# Antibody Fv variants against a Winogradskyella sorting domain protein

The target was the secretion system C-terminal sorting domain-containing protein from Winogradskyella psychrotolerans.

Target sequence: MNIYPNPVSDNLFISKPNSEVLDVVLYDIYGNSVLQQKTIGESVDVSILTEGIYFIEISSENGRRIQKIIKA

Starting Fv, numbered sequentially along each chain: VH: EVQLVESGGGLVQPGGSLRLSCAASEFNVSNYRMSWVRQAPGKGLEWVSVIISPGIYSYADSVKGRFTISRDSSKNTLYLQMNSLRAEDTAVYYCARLPDKEGRPYWGQGTLVTVSS VL: DIQMTQPPSPLFASVGDRVTITCRASQSLYGLLAWYQQKPGKAPKLLIYKASNLASGVPSRFSGSGSETEFTLTISSLQPDDFATYYCQQYPDLSSTFGQGTKVEIK

Co-folded model of the target and the binder:
Amino acid sequence: MNIYPNPVSDNLFISKPNSEVLDVVLYDIYGNSVLQQKTIGESVDVSILTEGIYFIEISSENGRRIQKIIKA
Amino acid sequence: EVQLVESGGGLVQPGGSLRLSCAASEFNVSNYRMSWVRQAPGKGLEWVSVIISPGIYSYADSVKGRFTISRDSSKNTLYLQMNSLRAEDTAVYYCARLPDKEGRPYWGQGTLVTVSS
Amino acid sequence: DIQMTQPPSPLFASVGDRVTITCRASQSLYGLLAWYQQKPGKAPKLLIYKASNLASGVPSRFSGSGSETEFTLTISSLQPDDFATYYCQQYPDLSSTFGQGTKVEIK
């Protein structure tokens, strides 16, 4: 599972080997949840977020991924 | 007022275990970036662990595989489970909330852990 | 991890001196740097957040500067209460590492 681009401006793409449902949460550096969504699509719209650093958590029945995201 | 109160420190033999607790008041530990920071006698501050959510946490290399950070939102308490303790883990352990966007940080007064034969 | 470097202690100074303490990061911090004061037996106290913002209740003689990798804490006129150890901390990463500390001692 790959998450790109990073830095990101508008859309964050999630590359995965299957079509499973993903729980996506972004946190700011202070620990506030700033975006939460379920998706079976390939992208998350982050255009409304302010520039800065975020931590994304992506989880499913098959695992969990965490990555630092730089919003441009 | 916001308070963080650590407990669970003490004397333990090498290879032993301790669980540190950090009870919080006036805010919910689940809504903030919470960390453990330690200070060995006569040494500087060392970041140990952080938790933002059940799925977002990290550890210093020196404690990975031995320490586990967790929280219990019903008790509003942050934990540090310390296993396989070594002499170099001897320190005062602080519970801390990272400065928020308004610059409001909070630190407990610390709890002493001594690992000695 | 981001490496944080402070010059070694101690820094000797007298009451009334202008004191400057530096902190260098191995990567850009995007201004997300805090300064703390610590006295023996006490928890650290926040002085500066986001590189240059003075924390509530901190005297105005303290100031901070820097935005990328080079940061300074300045005490414009050292007071007796300011003899302490000062730490910088980076927080753009989860691994929110500290500098080694700079102890300000009486000359």

All structures were modeled, and every effect on binding is a prediction rather than a measurement.

## 1. VH S53Y + VL Y91V

VH Ser53 (CDR-H2) lay against target Tyr27, and VL Tyr91 (CDR-L3) against target Ile29. In silico, the substitutions lowered affinity sharply from the starting design, which remained the running best. No reliable pose emerged; crowding at VH 53 or a gap at VL 91 could have been responsible.

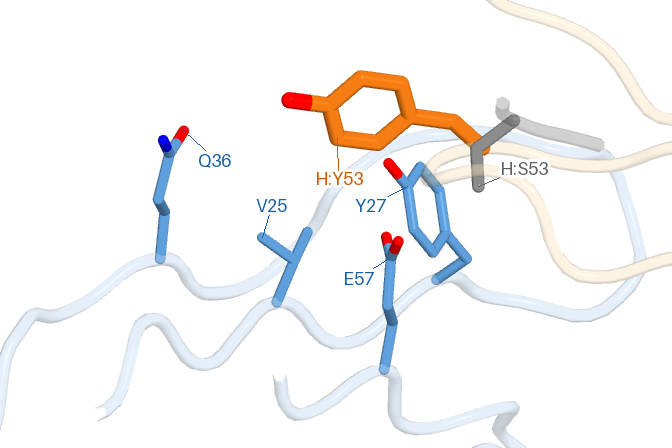
VH S53Y overlaid on the earlier pose near target Tyr27 and Glu57, with the old side chain gray, the new one orange and target residues blue. Dashes in these pictures mark polar contacts in a single prediction; some don't hold up in repeat predictions, and the text doesn't count them.

## 2. VH R33S

VH Arg33 (CDR-H1) hydrogen-bonded to the backbone of target Ile29 and, through its own backbone, to that of Tyr30. With R33S in place, the binder was predicted to fall far below the running best. Its placement became uncertain, probably because serine could not reach the target loop as arginine had.

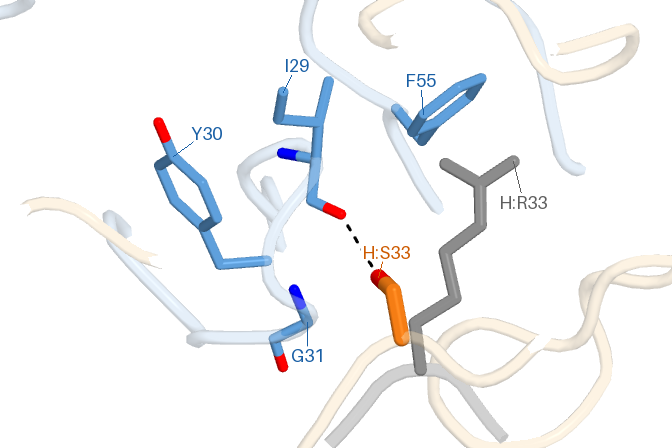
VH R33S near target Ile29 and Tyr30.

## 3. VH S53N + VL Y30I

VH Ser53 contacted target Tyr27, while VL Tyr30 (CDR-L1) rested on target Ile53. The variant's predicted affinity came out behind the running best. Without a dependable pose, added bulk at VH 53 and the lost aromatic ring remained equally plausible causes.

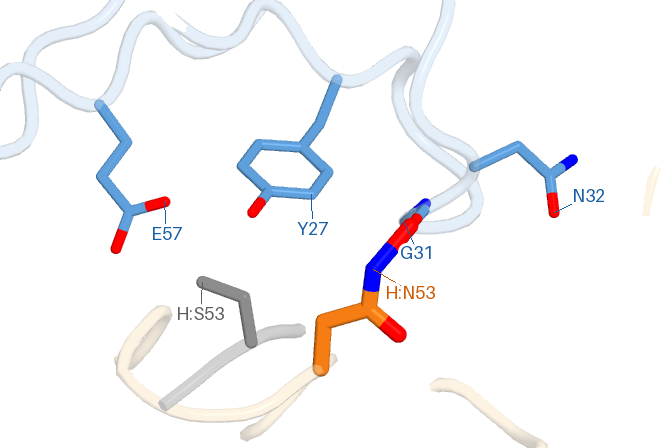
VH S53N near target Tyr27 and Glu57.

## 4. VH R33W

Tryptophan replaced VH Arg33, which bonded to the backbone of target Ile29 and Tyr30. Relative to the running best, R33W made a far poorer predicted binder. The complex could not be modeled with confidence. Since small and large replacements both fared badly, the site probably needed arginine's slender reach and hydrogen-bond donors.

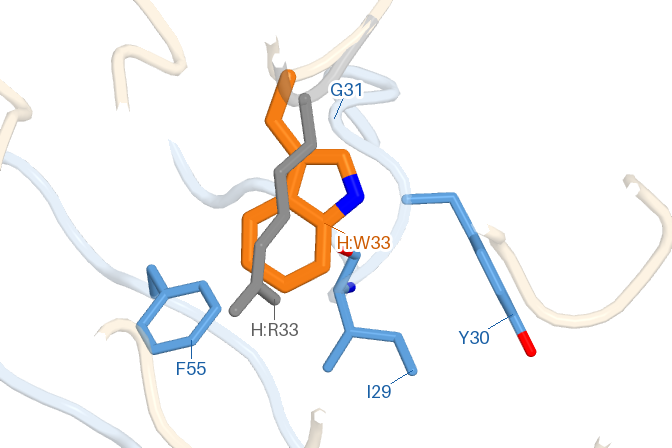
VH R33W overlaid on the earlier pose near target Ile29 and Tyr30.

## 5. VH P99H

VH Pro99 (CDR-H3) only grazed target Tyr30. P99H appeared highly beneficial to predicted binding and gave the new running best. His99 was just as peripheral, although VL Leu32 gained contact with target Ile53. Removing proline's backbone constraint may have let the loops settle better; direct contacts did not explain the gain.

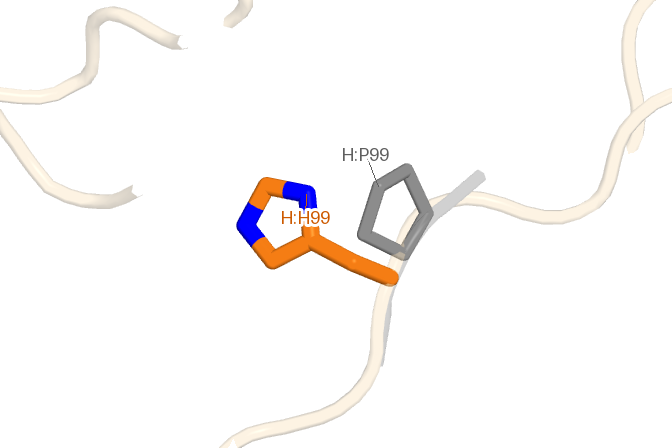
VH P99H, with no target residue close enough to be drawn.

## 6. VH S53Y + VL Y91S

VH Ser53 now hydrogen-bonded to target Glu57 besides touching Tyr27, and VL Tyr91 still met target Ile29. In silico, the pair reduced affinity steeply from the running best. Docking was again unresolved, consistent with crowding at VH 53, lost nonpolar contact at VL 91, or both.

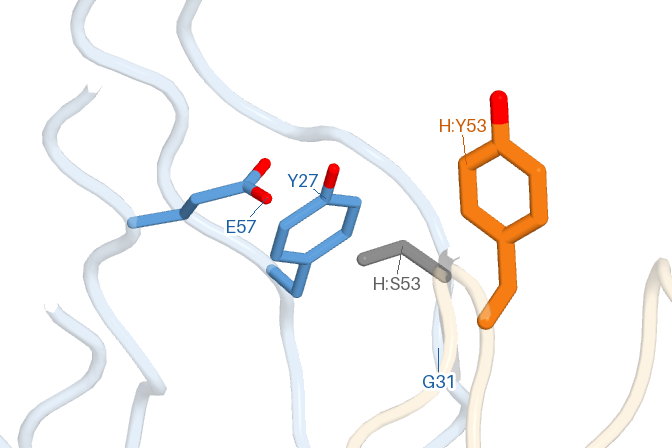
VH S53Y near target Tyr27 and Glu57.

## 7. VH Y32V + VL P92T

VH Tyr32 (CDR-H1) brushed target Tyr30, Gly31 and Asn32; VL Pro92 (CDR-L3) brushed target Ile53, Phe55 and Lys68. With both substitutions, the binder was predicted to outbind the running best, and replaced it. VH Val32 stayed marginal, while VL Thr92 settled against target Ile53. That packing may have helped, but neither substitution was tested alone.

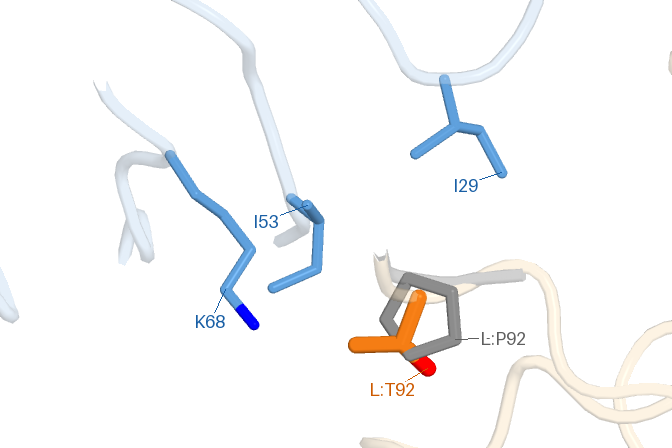
VL P92T near target Ile29, Ile53 and Lys68.

## 8. VH I56K + VH D100V

VH Ile56 (CDR-H2) sat against target Tyr27, Glu57 and Ile66, and VH Asp100 (CDR-H3) skimmed target Tyr30. The variant's computed affinity came out far behind the running best. No trustworthy pose was found. Lysine may have suited the largely nonpolar patch poorly despite Glu57, or losing aspartate may have disturbed CDR-H3.

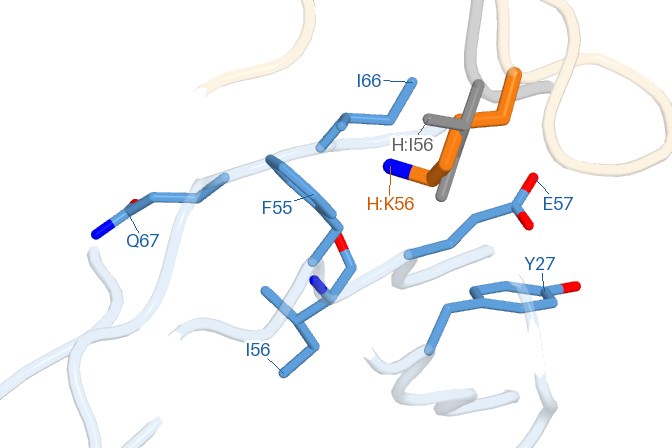
VH I56K overlaid on the earlier pose near target Tyr27, Glu57 and Ile66.

## 9. VH I52M + VH G55Y

In CDR-H2, VH Ile52 contacted target Tyr27 and Phe55, while VH Gly55 lay at the fringe of target Glu57, Arg64 and Ile66. The pair made a binder predicted to be about equivalent to the running best, and was not kept. Met52 added target Gly31, Tyr55 lay against Glu57 and Arg64 with a hydrogen bond to the latter, and VH His99 reached target Tyr30. Lost contacts, of VH Ile56 with target Glu57 and VL Thr92 with target Ile53, may have offset these gains.

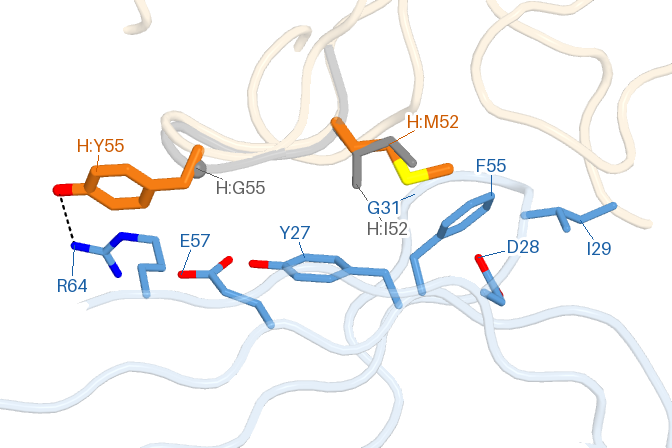
VH I52M + G55Y near target Tyr27, Phe55, Glu57 and Arg64.

## 10. VH I52M

Methionine alone replaced VH Ile52, the neighbor of target Tyr27 and Phe55. I52M appeared inconsequential for predicted binding, leaving the running best unchanged. Met52 kept target Phe55 and traded Tyr27 for Ile29 and Gly31, suggesting that either hydrophobic side chain could fill this space.

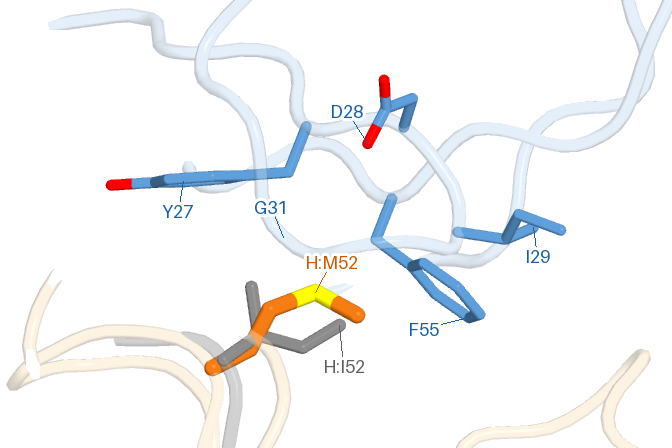
VH I52M near target Tyr27, Ile29, Gly31 and Phe55.

## 11. VH I56L + VH D100Q

VH Ile56 spanned target Tyr27, Glu57 and Ile66, while VH Asp100 had little contact with target Tyr30. In silico, the substitutions lowered affinity relative to the running best. Leu56 lost target Glu57, and Gln100 remained peripheral. VH Leu98 also lost target Tyr30, and VL Thr92 lost target Ile53, suggesting looser packing from either change.

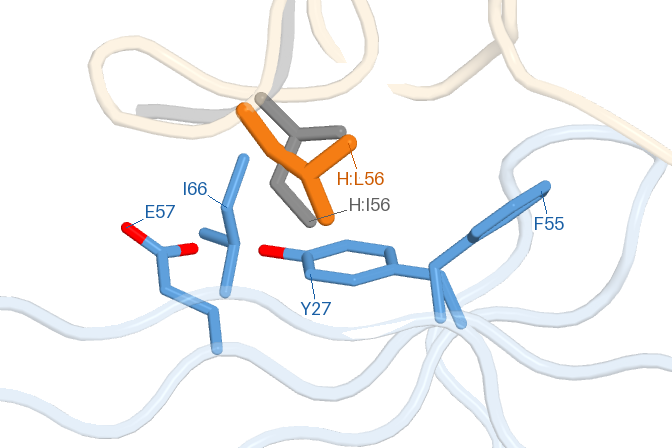
VH I56L near target Tyr27, Glu57 and Ile66.

## 12. VH S53F + VL L94Y

VH Ser53 engaged target Tyr27 and Glu57, and VL Leu94 (CDR-L3) leaned on target Phe55. With the pair in place, the binder was predicted to underperform the running best by a wide margin. VH Phe53 kept Tyr27 but lost the Glu57 hydrogen bond. VL Tyr94 kept Phe55 and added packing and a hydrogen bond to the backbone at target Ile66, while the VH Pro54 backbone bonded to target Arg64. However, VH Ile52 and Ile56 both lost Tyr27, and Ile56 lost Glu57, so the new rings probably displaced CDR-H2.

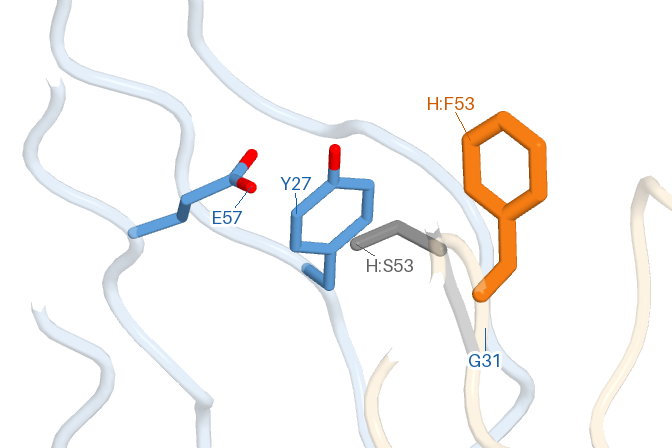
VH S53F near target Tyr27 and Glu57.

## 13. VH K101R + VL S96A

VH Lys101 (CDR-H3) lay along target Tyr30; VL Ser96 (CDR-L3) had no consistent target contact. The variant's predicted affinity came out about even with the running best, which was retained. Arg101 exchanged Tyr30 packing for a salt bridge with target Asp28, plausibly an even trade. Ala96 made no steady contact either, and VL Thr92 lost target Ile53.

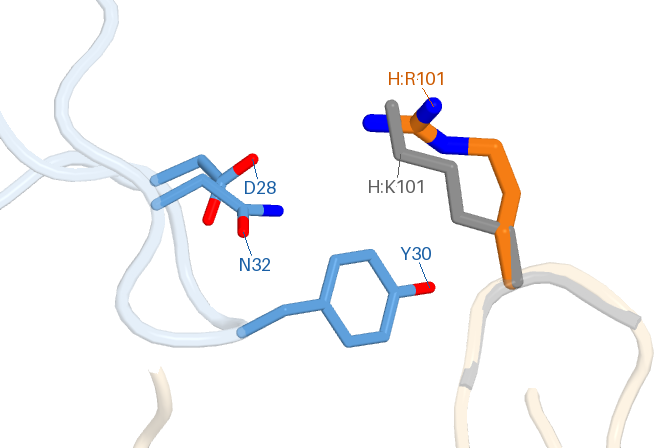
VH K101R near target Asp28 and Tyr30.

## 14. VH S53V + VL Y91R

VH Ser53 touched target Tyr27 and bonded to Glu57, while VL Tyr91 covered target Ile29. Relative to the running best, the pair made a much poorer predicted binder. The pose was indeterminate. Branched valine may have crowded its site, and arginine would have placed a charge beside nonpolar Ile29.

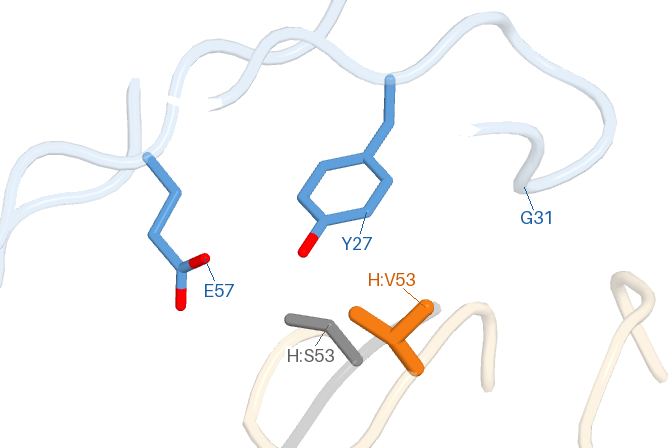
VH S53V near target Tyr27 and Glu57.

## 15. VH D100L

VH Asp100 made only glancing contact with target Tyr30. D100L appeared strongly detrimental to predicted binding and was discarded. Leu100 was equally peripheral, but VH Leu98 lost Tyr30, as in the variant carrying D100Q. Aspartate may therefore have supported the shape of CDR-H3.

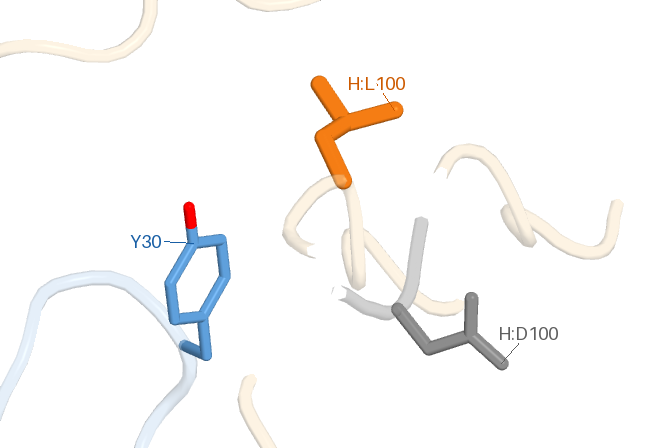
VH D100L near target Tyr30, with the old binder overlaid on the new pose.

## 16. VH S53G + VH G55Y

VH Ser53 contacted target Tyr27 and Glu57, and VH Gly55 scarcely reached target Glu57, Arg64 and Ile66. In silico, the pair raised affinity, and the variant became the running best. Gly53 only grazed Tyr27, while Tyr55 rested on Glu57 and Arg64, and VH Ile56 lost Glu57. Tyr55 had brought no net gain alongside I52M, so glycine may have helped the loop accommodate it, although neither substitution was isolated.

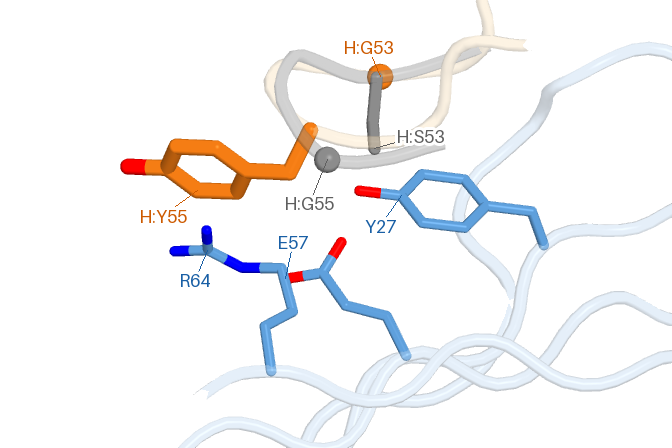
VH S53G + G55Y near target Tyr27, Glu57 and Arg64.

## Final design and target preferences

The best design carried VH Y32V + S53G + G55Y + P99H and VL P92T. It had a confidently modeled interface and was predicted to bind far better than the start.

Final sequences: VH: EVQLVESGGGLVQPGGSLRLSCAASEFNVSNVRMSWVRQAPGKGLEWVSVIIGPYIYSYADSVKGRFTISRDSSKNTLYLQMNSLRAEDTAVYYCARLHDKEGRPYWGQGTLVTVSS VL: DIQMTQPPSPLFASVGDRVTITCRASQSLYGLLAWYQQKPGKAPKLLIYKASNLASGVPSRFSGSGSETEFTLTISSLQPDDFATYYCQQYTDLSSTFGQGTKVEIK

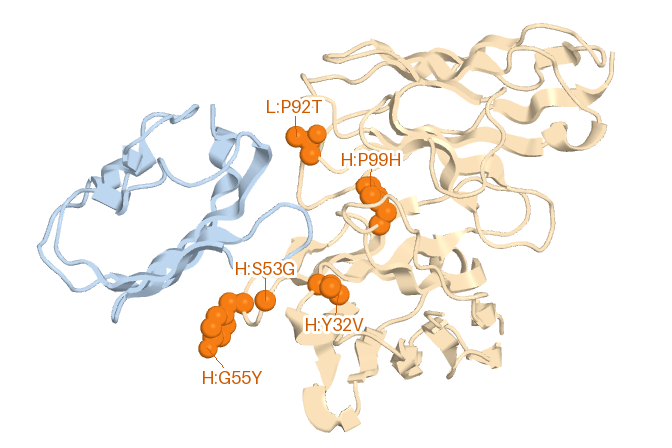
The final complex, with the target pale blue, the binder pale orange and side chains differing from the start as orange spheres.

At the target's Ile29–Tyr30 loop, the predictions favored arginine at VH 33 for backbone hydrogen bonds, with VH Leu98 and Lys101 against Tyr30 and VL Tyr91 and Leu32 against Ile29. Arginine at VH 101 appeared tolerable. Just off the interface, they favored histidine over proline at VH 99 and aspartate at VH 100.

On the strands, the favored designs covered target Tyr27, Phe55 and Ile66 with hydrophobic side chains: isoleucine or methionine at VH 52, isoleucine at VH 56 and leucine at VL 94. VL Tyr30, Leu32 and Thr92 surrounded target Ile53, VL Asp93 formed a salt bridge with target Lys68, and VH Tyr55, paired with Gly53, covered target Glu57 and Arg64.

The predictions argued most directly against serine or tryptophan at VH 33 and leucine at VH 100. They also disfavored anything larger than serine at VH 53 and the replacement of VH Ile56 or VL Tyr91, though only in paired substitutions. Additional contacts did not by themselves ensure better predicted binding.